# Design review of a minibinder against a Nitrosotenuis cupin

The target was a cupin from Nitrosotenuis, possibly a single domain of the full protein. Its binding site combined an alanine- and proline-containing stretch near the N-terminus, a neighbouring strand, and a loop bearing histidine, threonine and tyrosine side chains.

Target sequence: MLVVDTYAIPAACGAEESTIRQIFHPHTYKLETRYSIAHCTLGPGKSTKPHMLKSSEVYYIIKGSGTIYVDKESADVGPGKSVYVPPNSRQSIKNTSDVQLEFLCIVDPAWRKEDERFD

Starting binder, 91 residues: GRMLSKKEIEALKKIAEELVKKSKGKSEAKVKLGKKLLKLLESKDLEKVASKAQKAFNKLWKEGKMYDTPDPEINLLVEQFFEALHKIKNQ

The predicted pose of the binder on its target:
Amino acid sequence: MLVVDTYAIPAACGAEESTIRQIFHPHTYKLETRYSIAHCTLGPGKSTKPHMLKSSEVYYIIKGSGTIYVDKESADVGPGKSVYVPPNSRQSIKNTSDVQLEFLCIVDPAWRKEDERFD
Amino acid sequence: GRMLSKKEIEALKKIAEELVKKSKGKSEAKVKLGKKLLKLLESKDLEKVASKAQKAFNKLWKEGKMYDTPDPEINLLVEQFFEALHKIKNQ
């Protein structure tokens, strides 16, 4: 059994008042998983840069509220909402609230930088 | 600011030295990071070390180099250094 304290993981800080913590990744631990799980935050009123990912992605909202955009579709999301994003979809998420948006990203196959594309 | 003790510096140095050693021939980015972390520890000023180490970590991520090797031992040494530094900062 492997137990990890998410908030003890060092955050990579990005633009948009964002953080990323990779909780589980096959290249961080000797895991027999295909997927990776990251914990993400996004500052009030901020949006992630639109991108396409070769892997599929699930967003699970922990706290806050926002709007997720997947190709020509969008949906409002809040705590407990789960969103499936098919492979090679153009995606972004906007924090539509005045508090931090906090969510998990489950990426399968595991996230790699070279699988991201920006238009 | 708070100064790092000799014990704290040695603990952090041990991790960074192991990072350099294990990364040779596997990740030039991690060798470079480990050497930079060792140089930062010469300051002994906790706030300066923490701030500059965070910038180096963000750069590693921005350049897509955090997982530039599949070797989990190397990738965990990066996280272990920052976890140890975080614990020291929160004492």

The binder met target Pro10 through Cys13 mainly with helix 3, and target His25 through Lys30 with helix 4 and the loop before it. All structures and binding changes described here were computed, and none was observed in an experiment. Each mutant was compared with its parent, the best design at that point, and only improvements were carried forward.

## The binder's loop and helix 4

The first mutant had alanine in place of Pro70, a binder loop residue that rested against target His27. With this mutation, the binder was predicted to bind about as before. Ala70 could not be placed reliably, so its contacts were unknown, but the proline ring seemed dispensable.

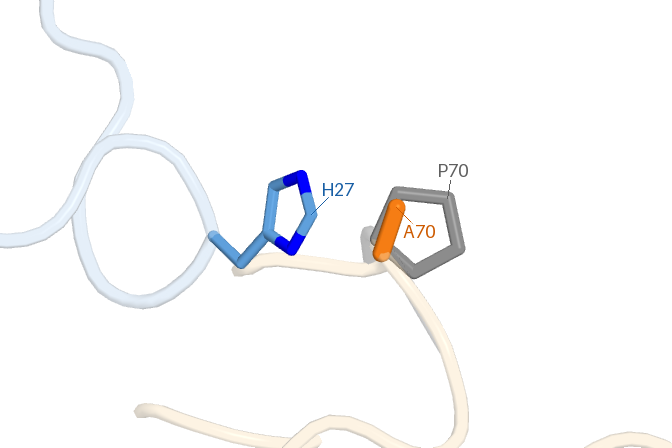
Alanine in place of binder Pro70 near target His27, with the old side chain gray, the new one orange and the target blue. Only one of the repeated predictions is pictured each time, with dashes for its possible hydrogen bonds; the discussion ignores those that don't recur across predictions.

Next came valine in place of Glu83, a helix 4 residue that only grazed target Ala8. Carrying it, the binder was expected to attach more firmly, and this mutant became the parent. Val83 packed against Ala8, whose methyl group probably suited a nonpolar neighbour better than a carboxylate.

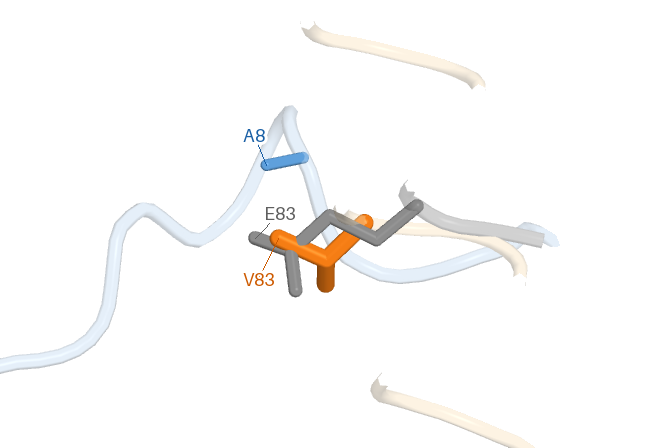
Valine in place of binder Glu83, beside target Ala8.

Valine in place of Glu79 changed a helix 4 residue that lay against target Tyr29 and hydrogen-bonded to it. The mutation rendered the binder more potent in the prediction and was kept. Val79 touched target Thr28 instead. Removing a charge from the interface may have been worth more than the hydrogen bond.

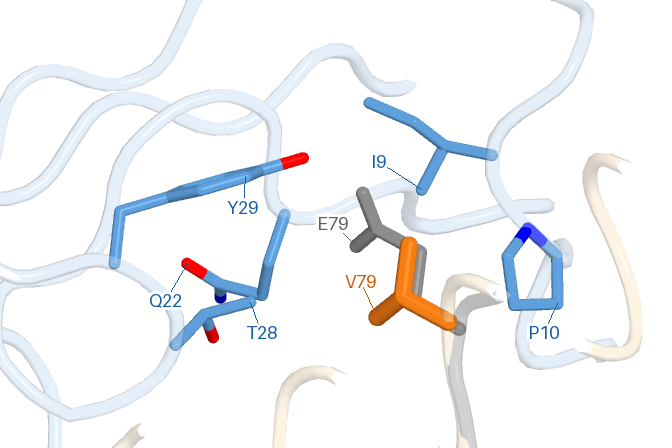
Valine in place of binder Glu79, with target Ile9, Pro10, Gln22, Thr28 and Tyr29.

Proline in place of Leu76 altered a helix 4 contact with target Thr28 and Tyr29. Introducing it decreased predicted affinity. Pro76 kept both partners, but binder Tyr67 lost its hydrogen bond to Thr28, while the backbones of binder Tyr67 and Asp71 bonded to target His27. Proline, which lacks an amide hydrogen, may have strained the helix and shifted the adjoining loop.

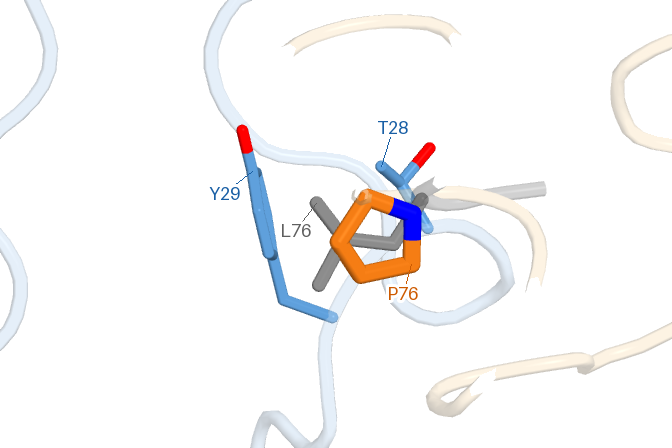
Proline in place of binder Leu76, beside target Thr28 and Tyr29.

## Helix 3 and its neighbours

Tyrosine in place of Phe57 added a hydroxyl to the helix 3 ring that covered target Pro10, Ala11 and Ala12. The modelled binder bound more loosely. Tyr57 kept those contacts and binder Asn58 gained packing against target Cys13, but binder Val83 left target Ala8. Accommodating the hydroxyl may have displaced that contact.

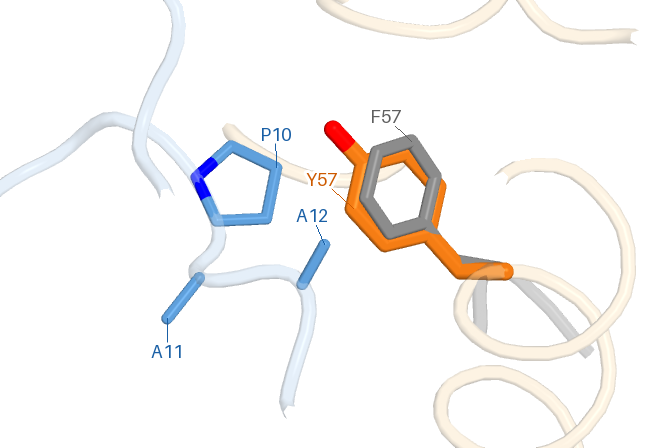
Tyrosine in place of binder Phe57, with target Pro10, Ala11 and Ala12.

A double mutant had histidine in place of Gln54 and lysine in place of Tyr67. Gln54 had hydrogen-bonded to the backbone of target Ala11, while Tyr67 had touched target Gln22, His25 and His27 and bonded to Thr28. This binder was predicted to attach less firmly. His54 preserved the backbone bond, Lys67 reached only the histidines, and binder Trp61 lost target Trp111. The thinner packing may have mattered, though neither mutation was tested alone.

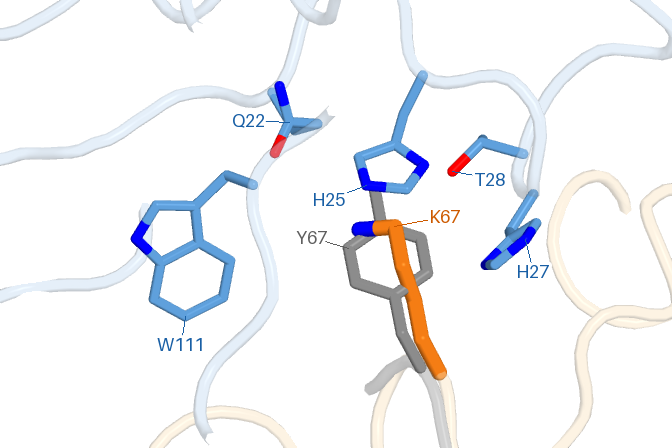
Lysine in place of binder Tyr67, with target Gln22, His25, His27, Thr28 and Trp111.

Isoleucine in place of Phe57 came with tryptophan in place of Phe82. Both original rings had touched target Pro10, with Phe57 extending over Ala11 and Ala12. The pair rendered the binder far less potent in the calculation. Neither new side chain had a dependable position, so contacts could not explain the loss.

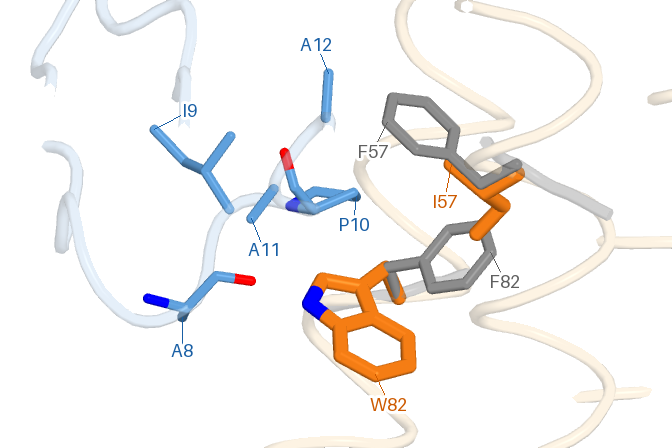
Tryptophan in place of binder Phe82 and isoleucine in place of Phe57, with target Ala8 through Ala12.

Threonine in place of Asn58 was paired with serine in place of Leu76. Asn58 had hydrogen-bonded to the backbone of target Cys13, and Leu76 had lain against target Thr28 and Tyr29. Introducing both increased predicted affinity, making this the new parent. Thr58 only brushed target Ala11 and Cys13, Ser76 retained Tyr29, and binder Tyr67 gained packing against Thr28. The loop may have settled more comfortably, but the gain could not be assigned to either mutation.

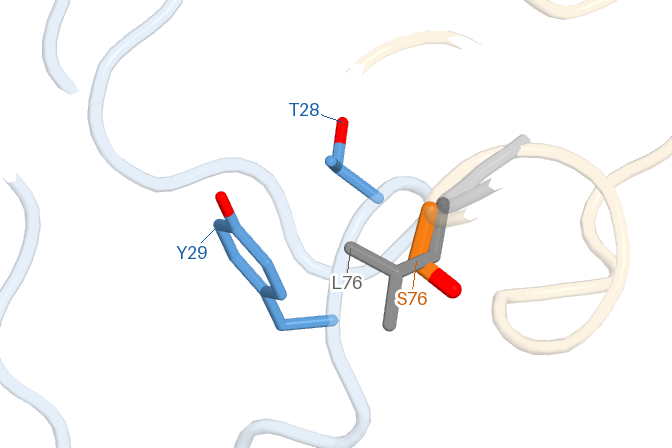
Serine in place of binder Leu76, beside target Thr28 and Tyr29.

Tyrosine in place of Phe57 was tried again on this parent, where the ring still covered target Pro10 through Ala12. The binder was predicted to bind about as before. Tyr57 held the same contacts, although binder His86 lost a hydrogen bond to the backbone of target Tyr7. Binder Val83 stayed on target Ala8 this time, which might explain the different outcome.

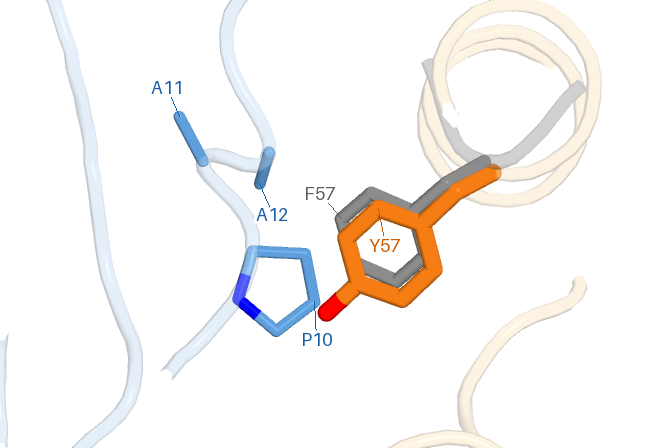
Tyrosine in place of binder Phe57, beside target Pro10 through Ala12.

Another mutant combined glutamine in place of Phe57 with tyrosine in place of Ser76. The old residues had contacted target Pro10 through Ala12 and target Tyr29, respectively. Carrying both mutations, the binder was expected to attach far less firmly. The placement of both new residues was uncertain. A polar amide could be a poor match for the nonpolar patch, but Tyr76 may also have contributed.

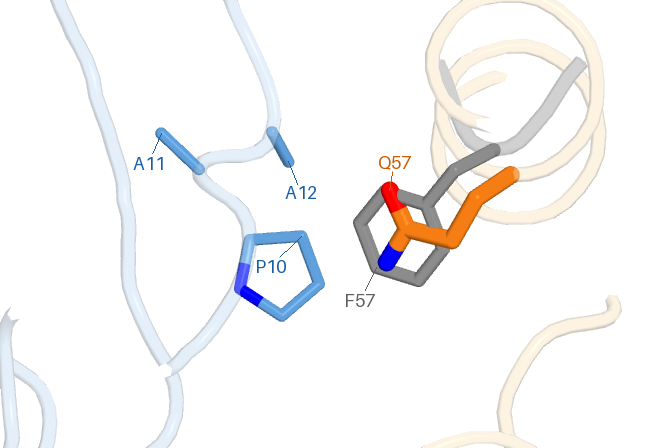
Glutamine in place of binder Phe57, with target Pro10, Ala11 and Ala12.

## Helix 4 opposite target Tyr29

Proline in place of Ser76 changed only the residue resting on target Tyr29. It rendered the modelled binder less potent. Pro76 touched target Thr28 and Tyr29, and helix 3 gained contacts with target Cys13 and Ile20, but binder Tyr67 lost its hold on target His27 and Thr28. As before, proline appeared to disturb the neighbouring loop.

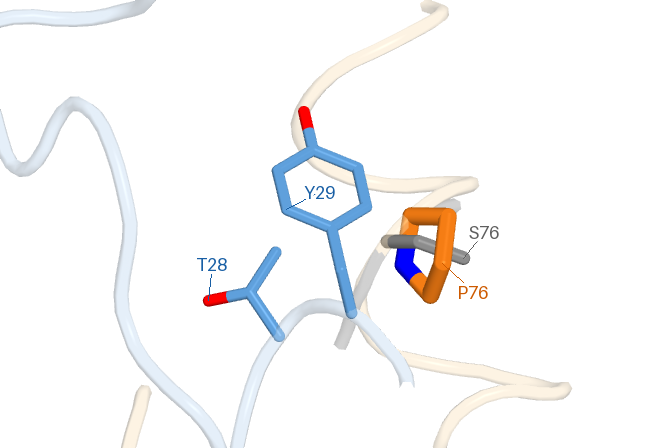
Proline in place of binder Ser76, with target Thr28 and Tyr29.

Arginine in place of Ser76 put a long, charged side chain at the same contact with target Tyr29. It left predicted affinity essentially unchanged, and serine stayed. Arg76 also leaned on Tyr29, suggesting that size mattered less here than compatibility with the helix.

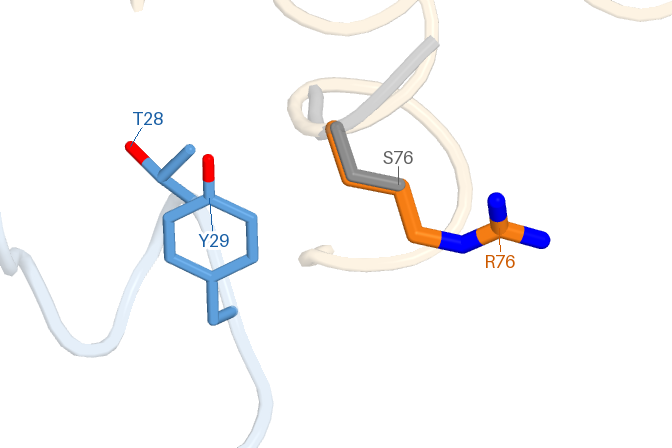
Arginine in place of binder Ser76, with target Thr28 and Tyr29.

## The aromatic contacts and the patch around target Ala8

Isoleucine in place of Phe82 removed the helix 4 ring that met target Pro10. The binder was predicted to bind far more loosely. Ile82 still touched Pro10, but binder Phe57 lost target Ala12, and binder His86 lost its bond to target Tyr7. The ring probably helped position the surrounding contacts.

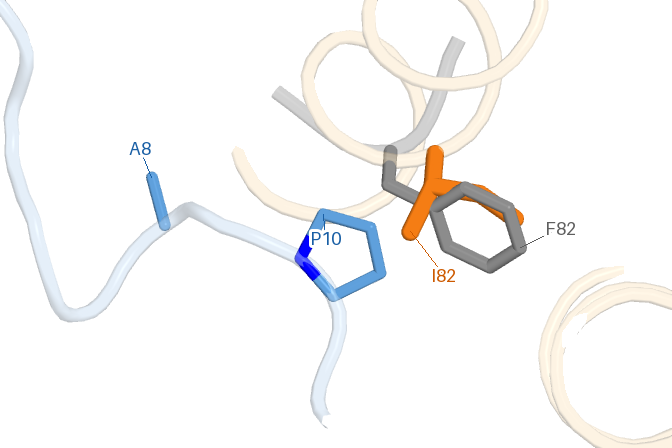
Isoleucine in place of binder Phe82, near target Ala8 and Pro10.

Methionine in place of Phe57 accompanied histidine in place of Tyr67. Phe57 had spanned target Pro10 through Ala12, and Tyr67 had contacted target Gln22, His25, His27 and Thr28. This binder was computed to attach far less firmly. Met57 reached only Pro10, while His67 kept the histidines and the hydrogen bond to Thr28 but no longer packed against Gln22 or Thr28. Reduced coverage was a plausible cause, with each mutation's share unknown.

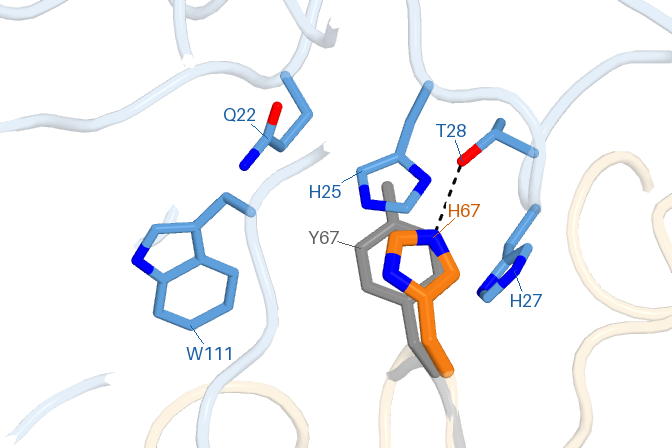
Histidine in place of binder Tyr67, with target Gln22, His25, His27, Thr28 and Trp111.

Serine in place of Val83 put a hydroxyl where valine had packed against target Ala8. It rendered the binder far less potent in the prediction. Ser83 still touched Ala8 and hydrogen-bonded to its backbone. Elsewhere, the binder gained contacts with target Ile20 and His27, while its Tyr67 stopped packing against target Thr28. As with glutamate at position 83, the cost of taking a polar group out of water may have been decisive.

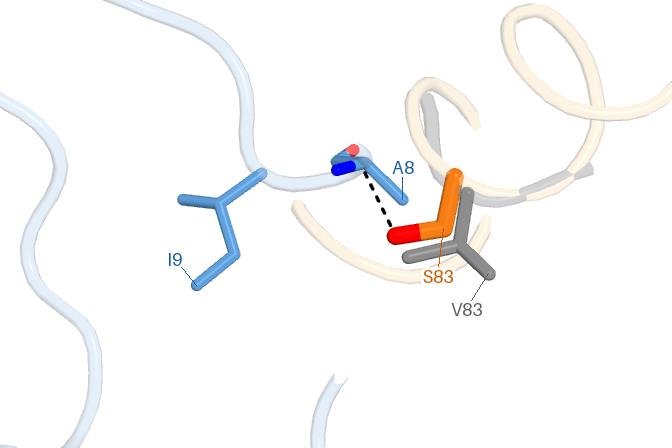
Serine in place of binder Val83, beside target Ala8 and Ile9.

Threonine in place of Tyr67 shortened the loop residue that lay against target Gln22, His25, His27 and Thr28 and hydrogen-bonded to Thr28. Introducing it left computed affinity about the same. Thr67 kept the histidine contacts and bonded to His27 through its own backbone. New contacts from binder Thr58, Trp61 and Pro72 to target Cys13, Ile20 and His27, respectively, may have offset the missing ring.

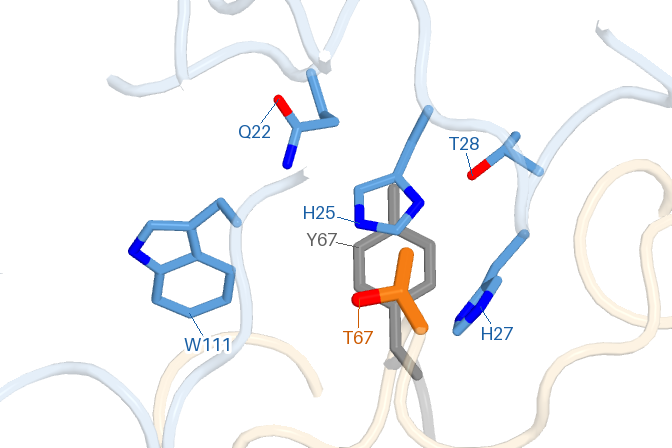
Threonine in place of binder Tyr67, with target Gln22, His25, His27, Thr28 and Trp111.

Leucine in place of Phe82 exchanged the ring on target Pro10 for another aliphatic side chain. The modelled binder bound more loosely. Leu82 retained Pro10, but binder Asn75 and Ser76 lost packing against target His27 and Tyr29, and binder His86 lost its bond to target Tyr7. Leucine's better fit to helices might explain why it cost less than isoleucine.

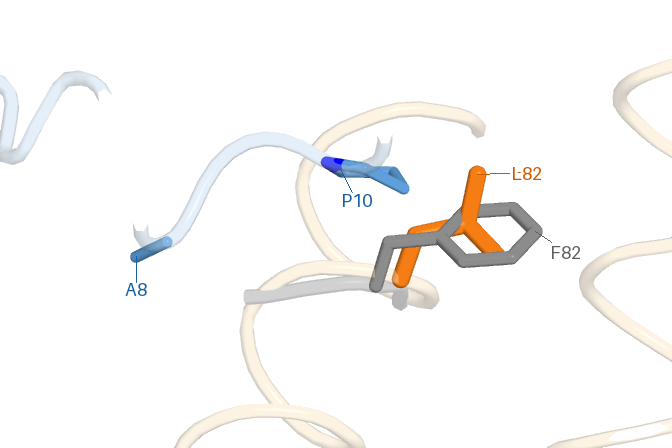
Leucine in place of binder Phe82, near target Ala8 and Pro10.

Tyrosine in place of His86 changed a helix 4 residue that touched target Ala8 and hydrogen-bonded to the backbone of target Tyr7. The binder was expected to attach with about equal firmness, so histidine stayed. Tyr86 lay against both target residues without the bond, apparently an even trade.

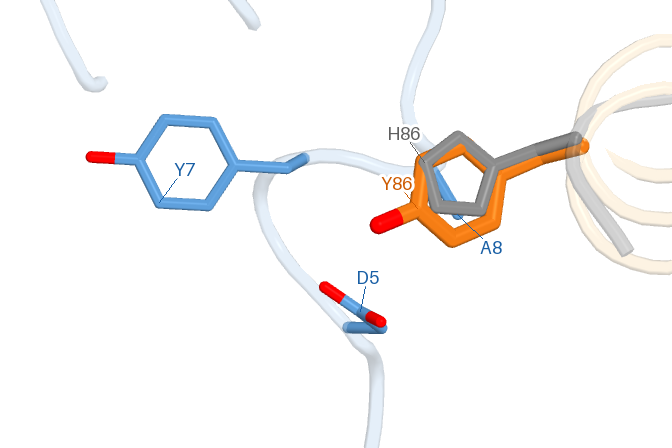
Tyrosine in place of binder His86, with target Asp5, Tyr7 and Ala8.

Alanine in place of Phe57 left a methyl group where the ring had covered target Pro10 through Ala12. The mutation decreased predicted affinity. Ala57 reached only Pro10, which binder Gln54 now also touched, and binder His86 lost its bond to target Tyr7. Alanine was probably too small to cover the patch.

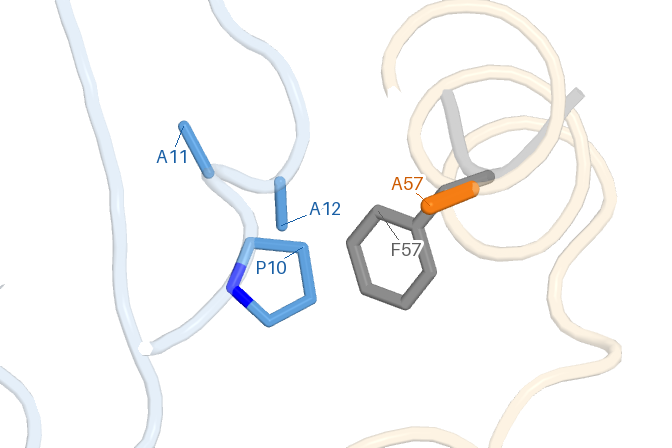
Alanine in place of binder Phe57, with target Pro10, Ala11 and Ala12.

## The interface as a whole

The best design carried threonine in place of Asn58, serine in place of Leu76, and valine in place of both Glu79 and Glu83. It was predicted to bind far better than the starting binder, and its interface was modelled with confidence.

Final sequence: GRMLSKKEIEALKKIAEELVKKSKGKSEAKVKLGKKLLKLLESKDLEKVASKAQKAFTKLWKEGKMYDTPDPEINSLVVQFFVALHKIKNQ

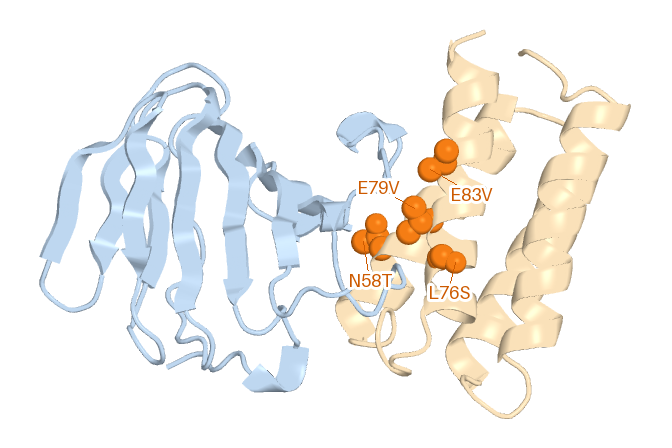
The final complex, with the target pale blue, the binder pale orange and the side chains that differ from the start as orange spheres.

The predictions favored nonpolar coverage of target Ala8 through Ala12, supplied by phenylalanine at binder positions 57 and 82 and valine at 83. Tyrosine at 57 was at best neutral, while either histidine or tyrosine served at 86. Valine was also preferred to glutamate at 79, although it was not among the final contacts.

Binder Gln54 and Asn75 supplied hydrogen bonds to the backbones of target Ala11 and His27. Binder Trp61 lay against target Ala12, Gln22 and Trp111, and binder Pro72 against target Tyr29 and Lys30. None of these positions was varied alone, so their requirements remained open. Opposite the target's histidine-bearing loop there was latitude for tyrosine or threonine at binder position 67, proline or alanine at 70, and serine or arginine at 76. The benefit of Thr58 and Ser76 was established only as a pair.

The predictions disfavored proline at binder position 76, alanine at 57, leucine or isoleucine at 82, and polar side chains at 83, even one that offered the target a new hydrogen bond.